Interviewer: The target is an anti-sigma factor antagonist from Ectothiorhodospiraceae: MPLTTSYSDEDGELIIRISGQFDFGLHRDFRDAYRNATGVRRFVVDLADTEYMDSSALGMLLLLREHAESHSSQVELRNVSGELERILRIANFHQLFPMRN

The starting binder is a nanobody, numbered sequentially along its chain: QVQLQESGGGLVQAGGSLRLSCAASGRTDSIYVMGWFRQAPGKEREFVAAVFWSSGFTYYADSVKGRFTISRDNAKNTVFLQMNSLKPEDTAVYYCAGDPKRVFYVGAESWDYWGKGTQVTVSS

Designer: All structures and changes in binding described here are computed predictions, not measurements.

Interviewer: Round 1 mutates the binder's CDR2. Is the F57G variant predicted to bind more tightly than the starting design?

Designer: No, far less tightly. F57 rests against the target's Y7 and V40, and with glycine there is no reliable binding pose. Removing the ring probably strips away an important hydrophobic contact.

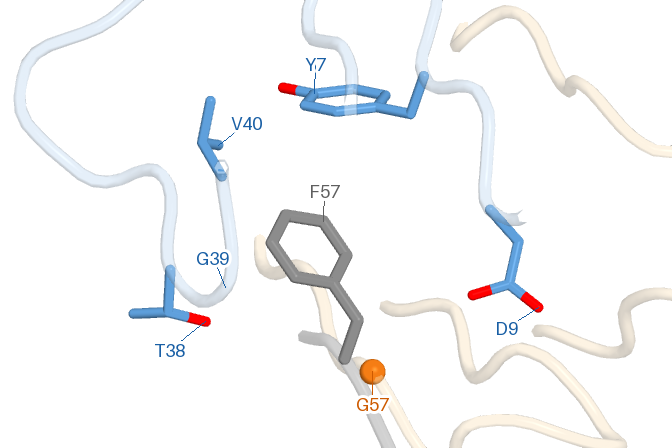
F57G near target Y7, D9 and V40, with the old side chain gray, the new one orange and target residues blue. Only one of the repeated predictions is pictured each time, with dashes for its possible hydrogen bonds; the description keeps to bonds found in a majority of the models.

Interviewer: Round 2 pairs F57L with V103E in CDR3. Is that predicted to be deleterious?

Designer: Yes, severely. F57 lies against target Y7 and V40, and V103 against target S8, but the variant cannot be placed with confidence. Either the missing ring or the added charge could be responsible.

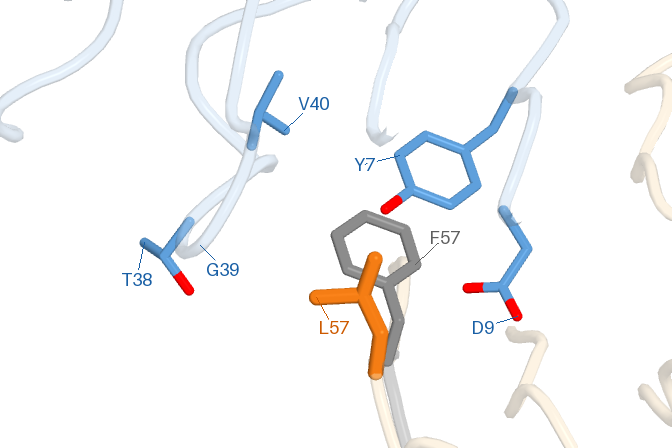
F57L laid onto the earlier pose, near target Y7, D9 and V40.

Interviewer: What happens to predicted affinity in round 3, with T58R in CDR2?

Designer: It falls. T58 has no stable contact, whereas R58 forms a backbone hydrogen bond with the backbone of target T38. The binder's F57 also reaches target L14, and its Y60 bonds backbone to backbone with target N36. These gains don't explain the decline.

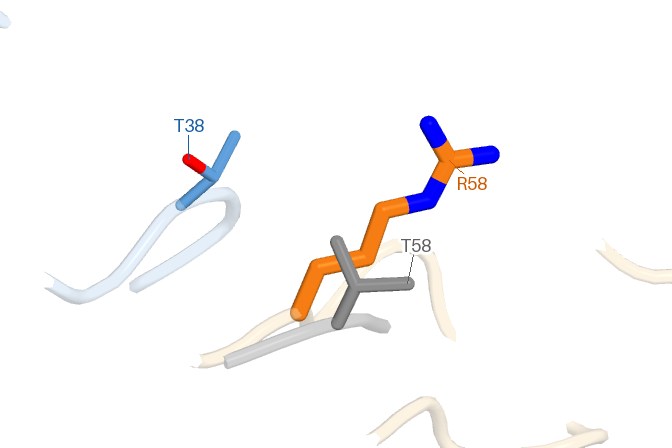
T58R beside target T38.

Interviewer: Round 4 combines S55I in CDR2 with Y105L and V106L in CDR3. Is binding predicted to be tighter than for the running best?

Designer: No, much weaker. Originally S55 hydrogen-bonds to target D9, Y105 touches target S6, and V106 meets target T5 with a backbone bond. The variant has no dependable pose. Isoleucine cannot replace serine's hydroxyl, but the blame can't be assigned to one mutation.

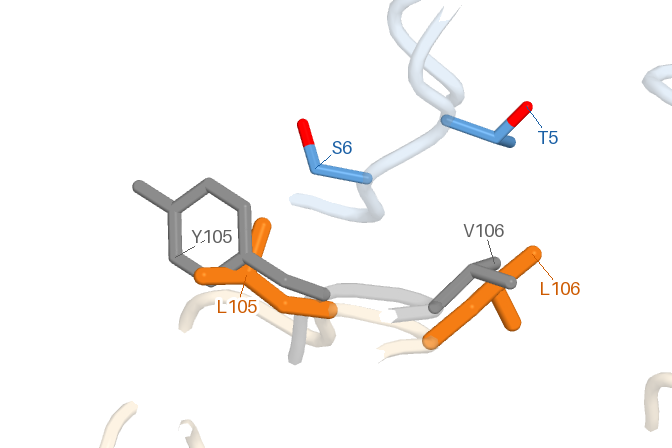
V106L and Y105L with target T5 and S6.

Interviewer: Is F52Q, in CDR2, predicted to harm binding in round 5?

Designer: Yes, greatly. F52 sits against target Y7 and D9, and with glutamine no convincing complex emerges. A flexible, polar side chain is probably a poor substitute for that flat surface. The starting design remains the running best.

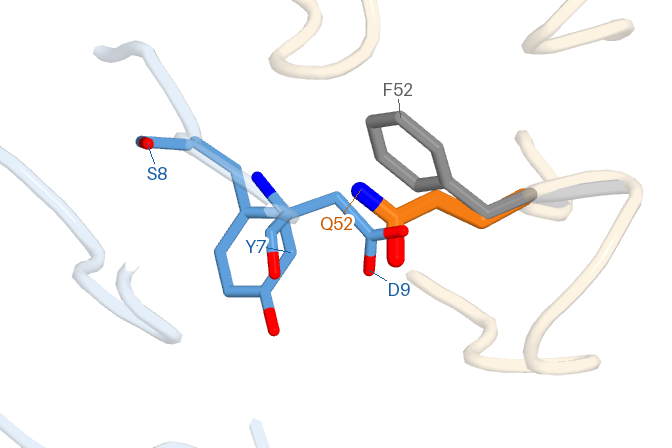
F52Q laid onto the earlier pose, near target Y7, S8 and D9.

Interviewer: What does Y105T do to predicted affinity in round 6?

Designer: Affinity rises, and this becomes the running best. Both tyrosine and threonine touch target S6, so the contacts don't explain the gain. Threonine favors extended backbones, which might suit a stretch of CDR3 lying along a target strand.

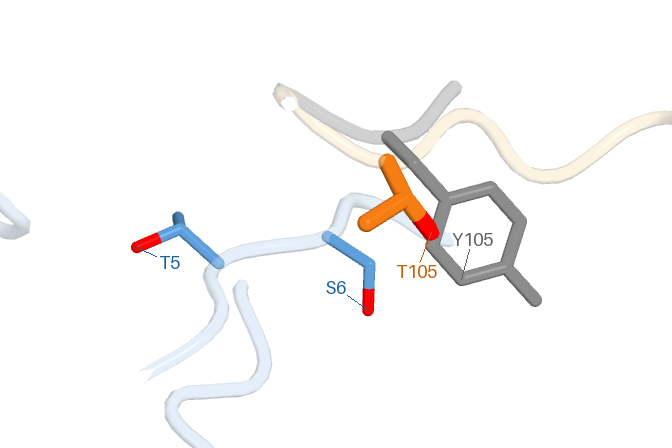
Y105T with target T5 and S6.

Interviewer: Round 7 brings G56D and T58R in CDR2, plus V103I. Is this variant expected to bind more tightly than the running best?

Designer: Yes, and all three are carried forward. G56 and T58 had no stable contacts; now D56 grazes target T38 and G39, and R58 bonds to T38 through the backbone. V103 lay against target S8, while I103 brushes target Y7.

Elsewhere, binder S54 gains a hydrogen bond to target D9, F57 reaches target L14, and Y60 pairs with target N36's backbone. Binder Y59 loses its contacts with target L14 and A33, and binder D62 its salt bridge to target R35.

Interviewer: How does that square with round 3?

Designer: T58R alone was unfavorable there, so its effect may depend on its neighbors, or the other mutations may outweigh it. None can be credited individually.

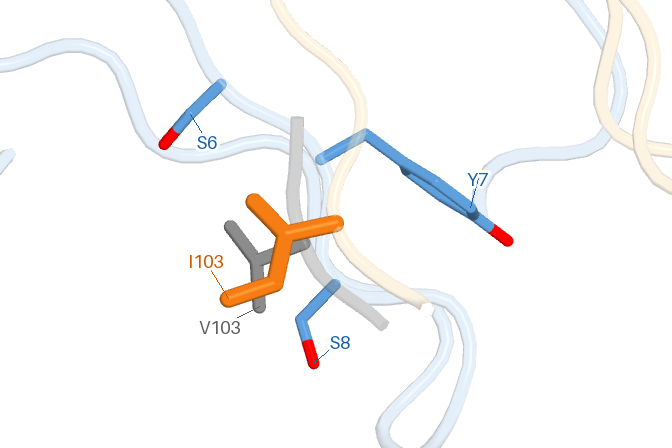
V103I with target S6, Y7 and S8.

Interviewer: Is F104L, in CDR3, predicted to be deleterious in round 8?

Designer: Yes. Leucine keeps the backbone hydrogen bond to target Y7 but loses phenylalanine's side-chain contact with it. Binder F57 picks up target A37, apparently without compensating. That suggests the ring matters in addition to the backbone pairing.

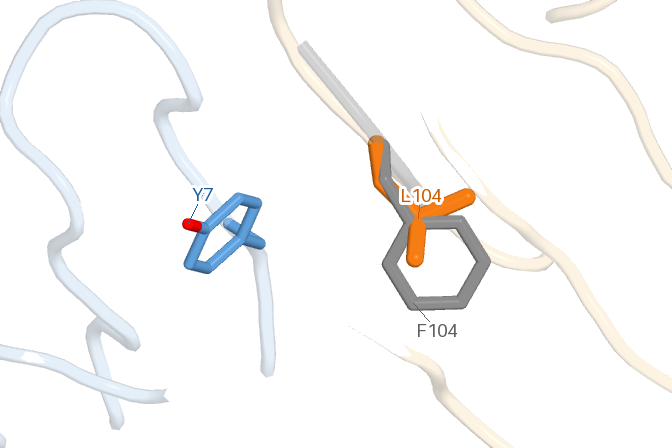
F104L beside target Y7.

Interviewer: What happens to computed affinity when round 9 introduces V106P?

Designer: It rises, giving a new running best. By this stage V106 has no consistent contact, and proline only skims target T5. Binder K65 also comes near target R35, a like charge, so the contacts hardly account for the improvement. Proline may stiffen CDR3 in a useful shape.

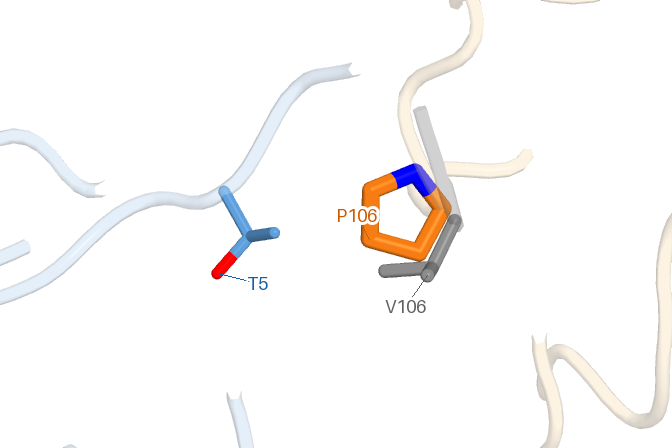
V106P beside target T5.

Interviewer: In round 10, is the CDR3 variant R102E predicted to bind more tightly than the running best?

Designer: No, far less tightly. R102 bonds backbone to backbone with target D9. With glutamate the nanobody adopts a different pose, where E102 only brushes target N36. A negative charge is plausibly repelled by the target's acidic D9 and E10.

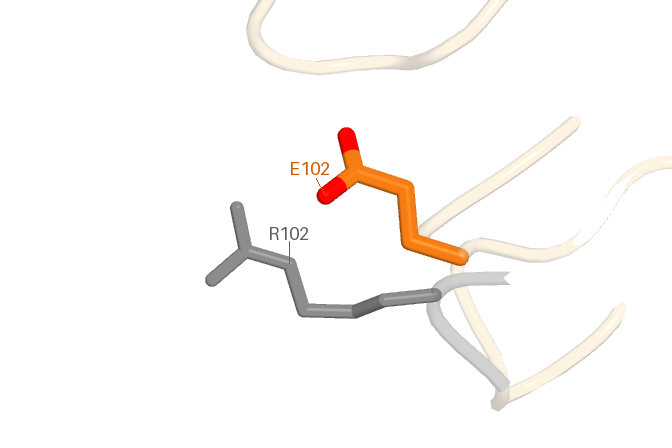
R102E with the old binder laid onto the new pose, and no target residue close enough to draw.

Interviewer: Is F52I expected to hurt binding in round 11?

Designer: Yes, badly. Isoleucine still touches target Y7 but no longer D9. Binder S55 and R102 lose their hydrogen bonds to D9, and I103 loses a contact with target S8, although binder Y32 now meets D9. Taken with F52Q, this suggests that the ring's shape supports the surrounding contacts and that hydrophobicity alone is insufficient.

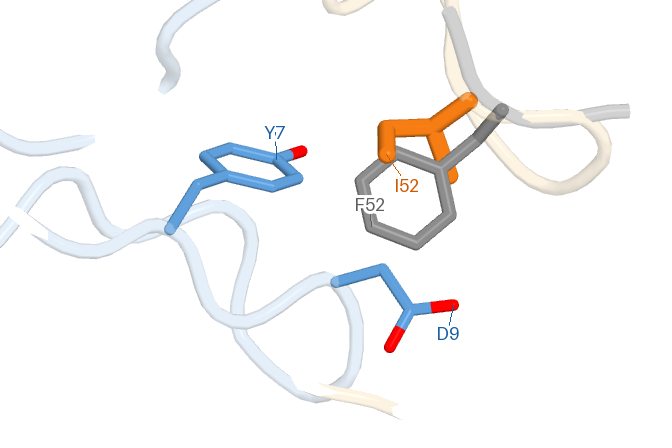
F52I with target Y7 and D9.

Interviewer: How does predicted affinity respond to F57R in round 12?

Designer: It drops sharply. F57 nestles among target Y7, L14 and V40, and arginine leaves no trustworthy pose. That largely nonpolar patch seems to want phenylalanine's surface, which neither glycine nor a long, charged side chain supplies.

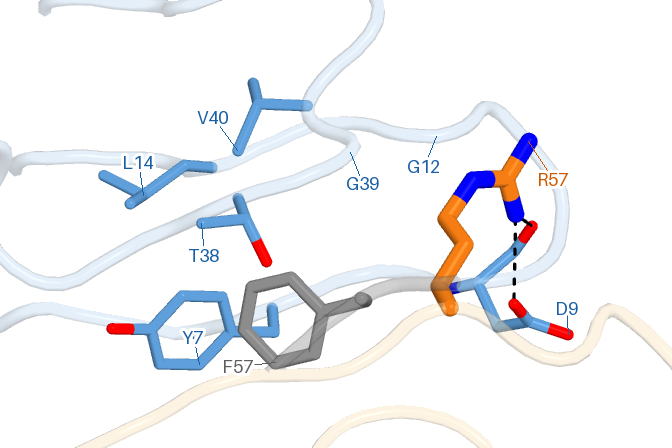
F57R with target Y7, D9, L14 and V40.

Interviewer: Round 13 combines F52L and F57Y. Is the modelled binding tighter than for the running best?

Designer: No, far weaker. The original rings cover target Y7, D9, L14 and V40, while the variant finds no reliable placement. Losing the ring at 52 would fit the earlier results, so this doesn't show whether tyrosine alone is tolerated at 57.

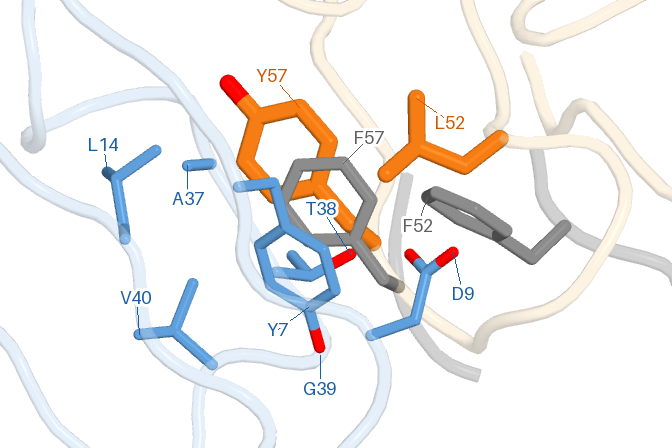
F57Y and F52L with target Y7, D9, L14 and V40.

Interviewer: Round 14 turns to CDR1, with I31L and V33L. Is the pair predicted to be deleterious?

Designer: No, it is advantageous, and both join the running best. Neither position has a stable target contact before or after, so the interface offers no direct explanation. The leucines might help support the binding loops, though their separate effects are unknown.

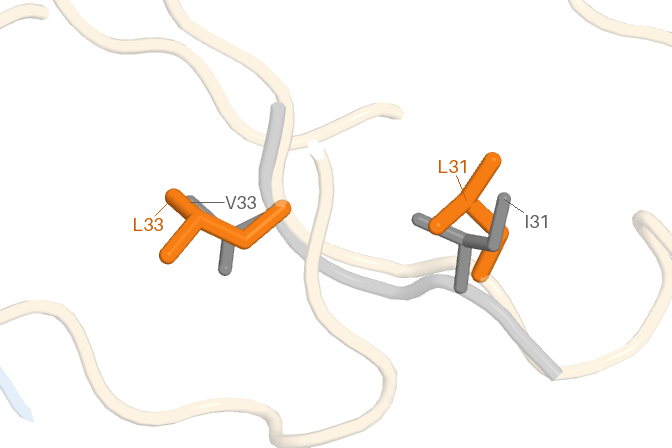
I31L and V33L, with no target residue close enough to draw.

Interviewer: What happens to predicted affinity with D29S and Y32K, also in CDR1, in round 15?

Designer: It holds roughly steady, and the running best is unchanged. Old and new residues alike lack lasting contact with the target, which may be why the shift in charge matters so little.

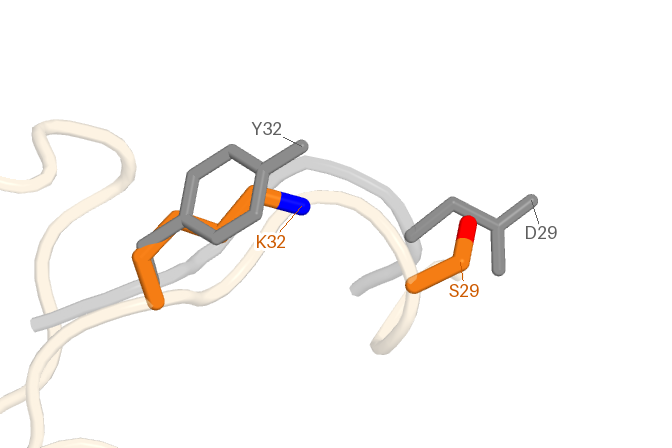
D29S and Y32K, with no target residue close enough to draw.

Interviewer: In round 16, is the CDR2 variant Y59E expected to bind more tightly than the running best?

Designer: No, far less tightly. In the running best, Y59 lies against target T5, N36 and A37 and again hydrogen-bonds to the backbone of target A33. With glutamate, the pose becomes uncertain. It lacks tyrosine's broad ring and hydrogen-bond donor, and probably puts a charge where it is poorly accommodated.

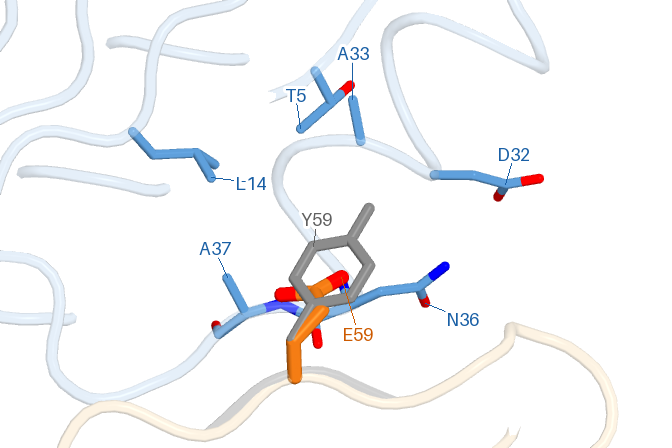
Y59E laid onto the earlier pose, near target T5, A33, N36 and A37.

Interviewer: Is W111Y, in CDR3, predicted to be deleterious in round 17?

Designer: No, it is about neutral and is not kept. Neither aromatic residue holds a contact with the target. Binder P106 settles against target T5 as Y59 leaves it, Y60 loses a hydrogen bond to target N36, and D62 no longer rests on target D32. These shifts appear to have little net effect.

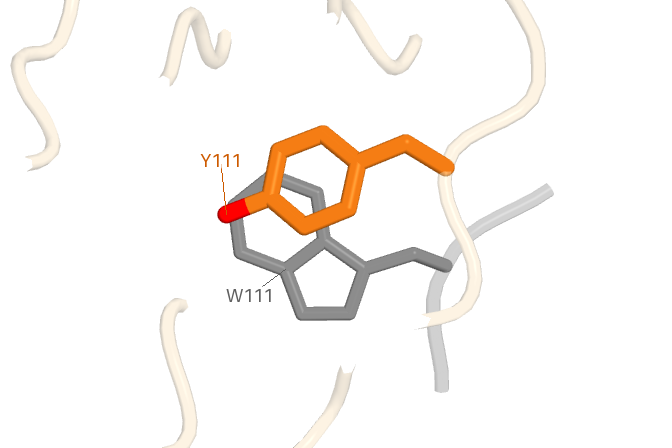
W111Y, with no target residue close enough to draw.

Interviewer: Which design is best overall?

Designer: The one from round 14, carrying I31L, V33L, G56D, T58R, V103I, Y105T and V106P. It has a confidently modelled interface and is predicted to bind far better than the start.

Its sequence is: QVQLQESGGGLVQAGGSLRLSCAASGRTDSLYLMGWFRQAPGKEREFVAAVFWSSDFRYYADSVKGRFTISRDNAKNTVFLQMNSLKPEDTAVYYCAGDPKRIFTPGAESWDYWGKGTQVTVSS

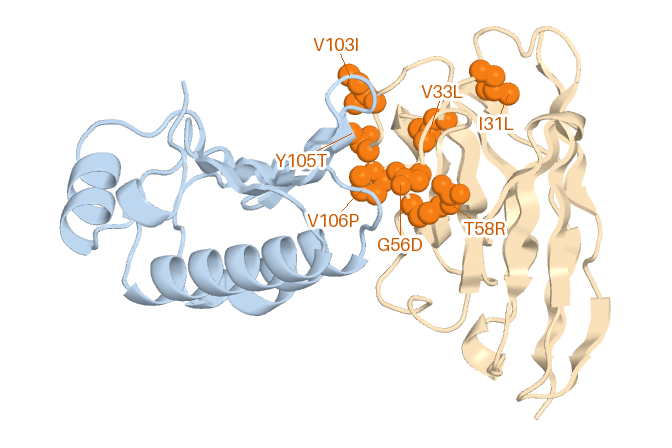
The final complex, with the target pale blue, the binder pale orange and side chains that differ from the start as orange spheres.

Interviewer: What does this target want from a binder?

Designer: The predictions favor phenylalanines at binder positions 52, 57 and 104, gathered around target Y7, with F52 also covering D9 and F57 covering V40. They favor tyrosine at 59, against target N36 and A37 and bonded to A33's backbone.

Around target D9, the favored design offers hydroxyls from S54 and S55, and a salt bridge and backbone bond from R102. Backbone pairing also joins binder F104, R58 and Y60 to target Y7, T38 and N36, respectively. Further along CDR3, the predictions prefer threonine at 105 and proline at 106. The leucines at 31 and 33, and D56, R58 and I103, are supported only as groups.

They argue against giving up the rings at 52, 57 or 104, even for an aliphatic residue at 52 or 104, and against arginine at 57 or glutamate at 59 or 102. Extra contacts alone don't ensure better predicted binding: the gains come from changes around an aromatic core that stays in place.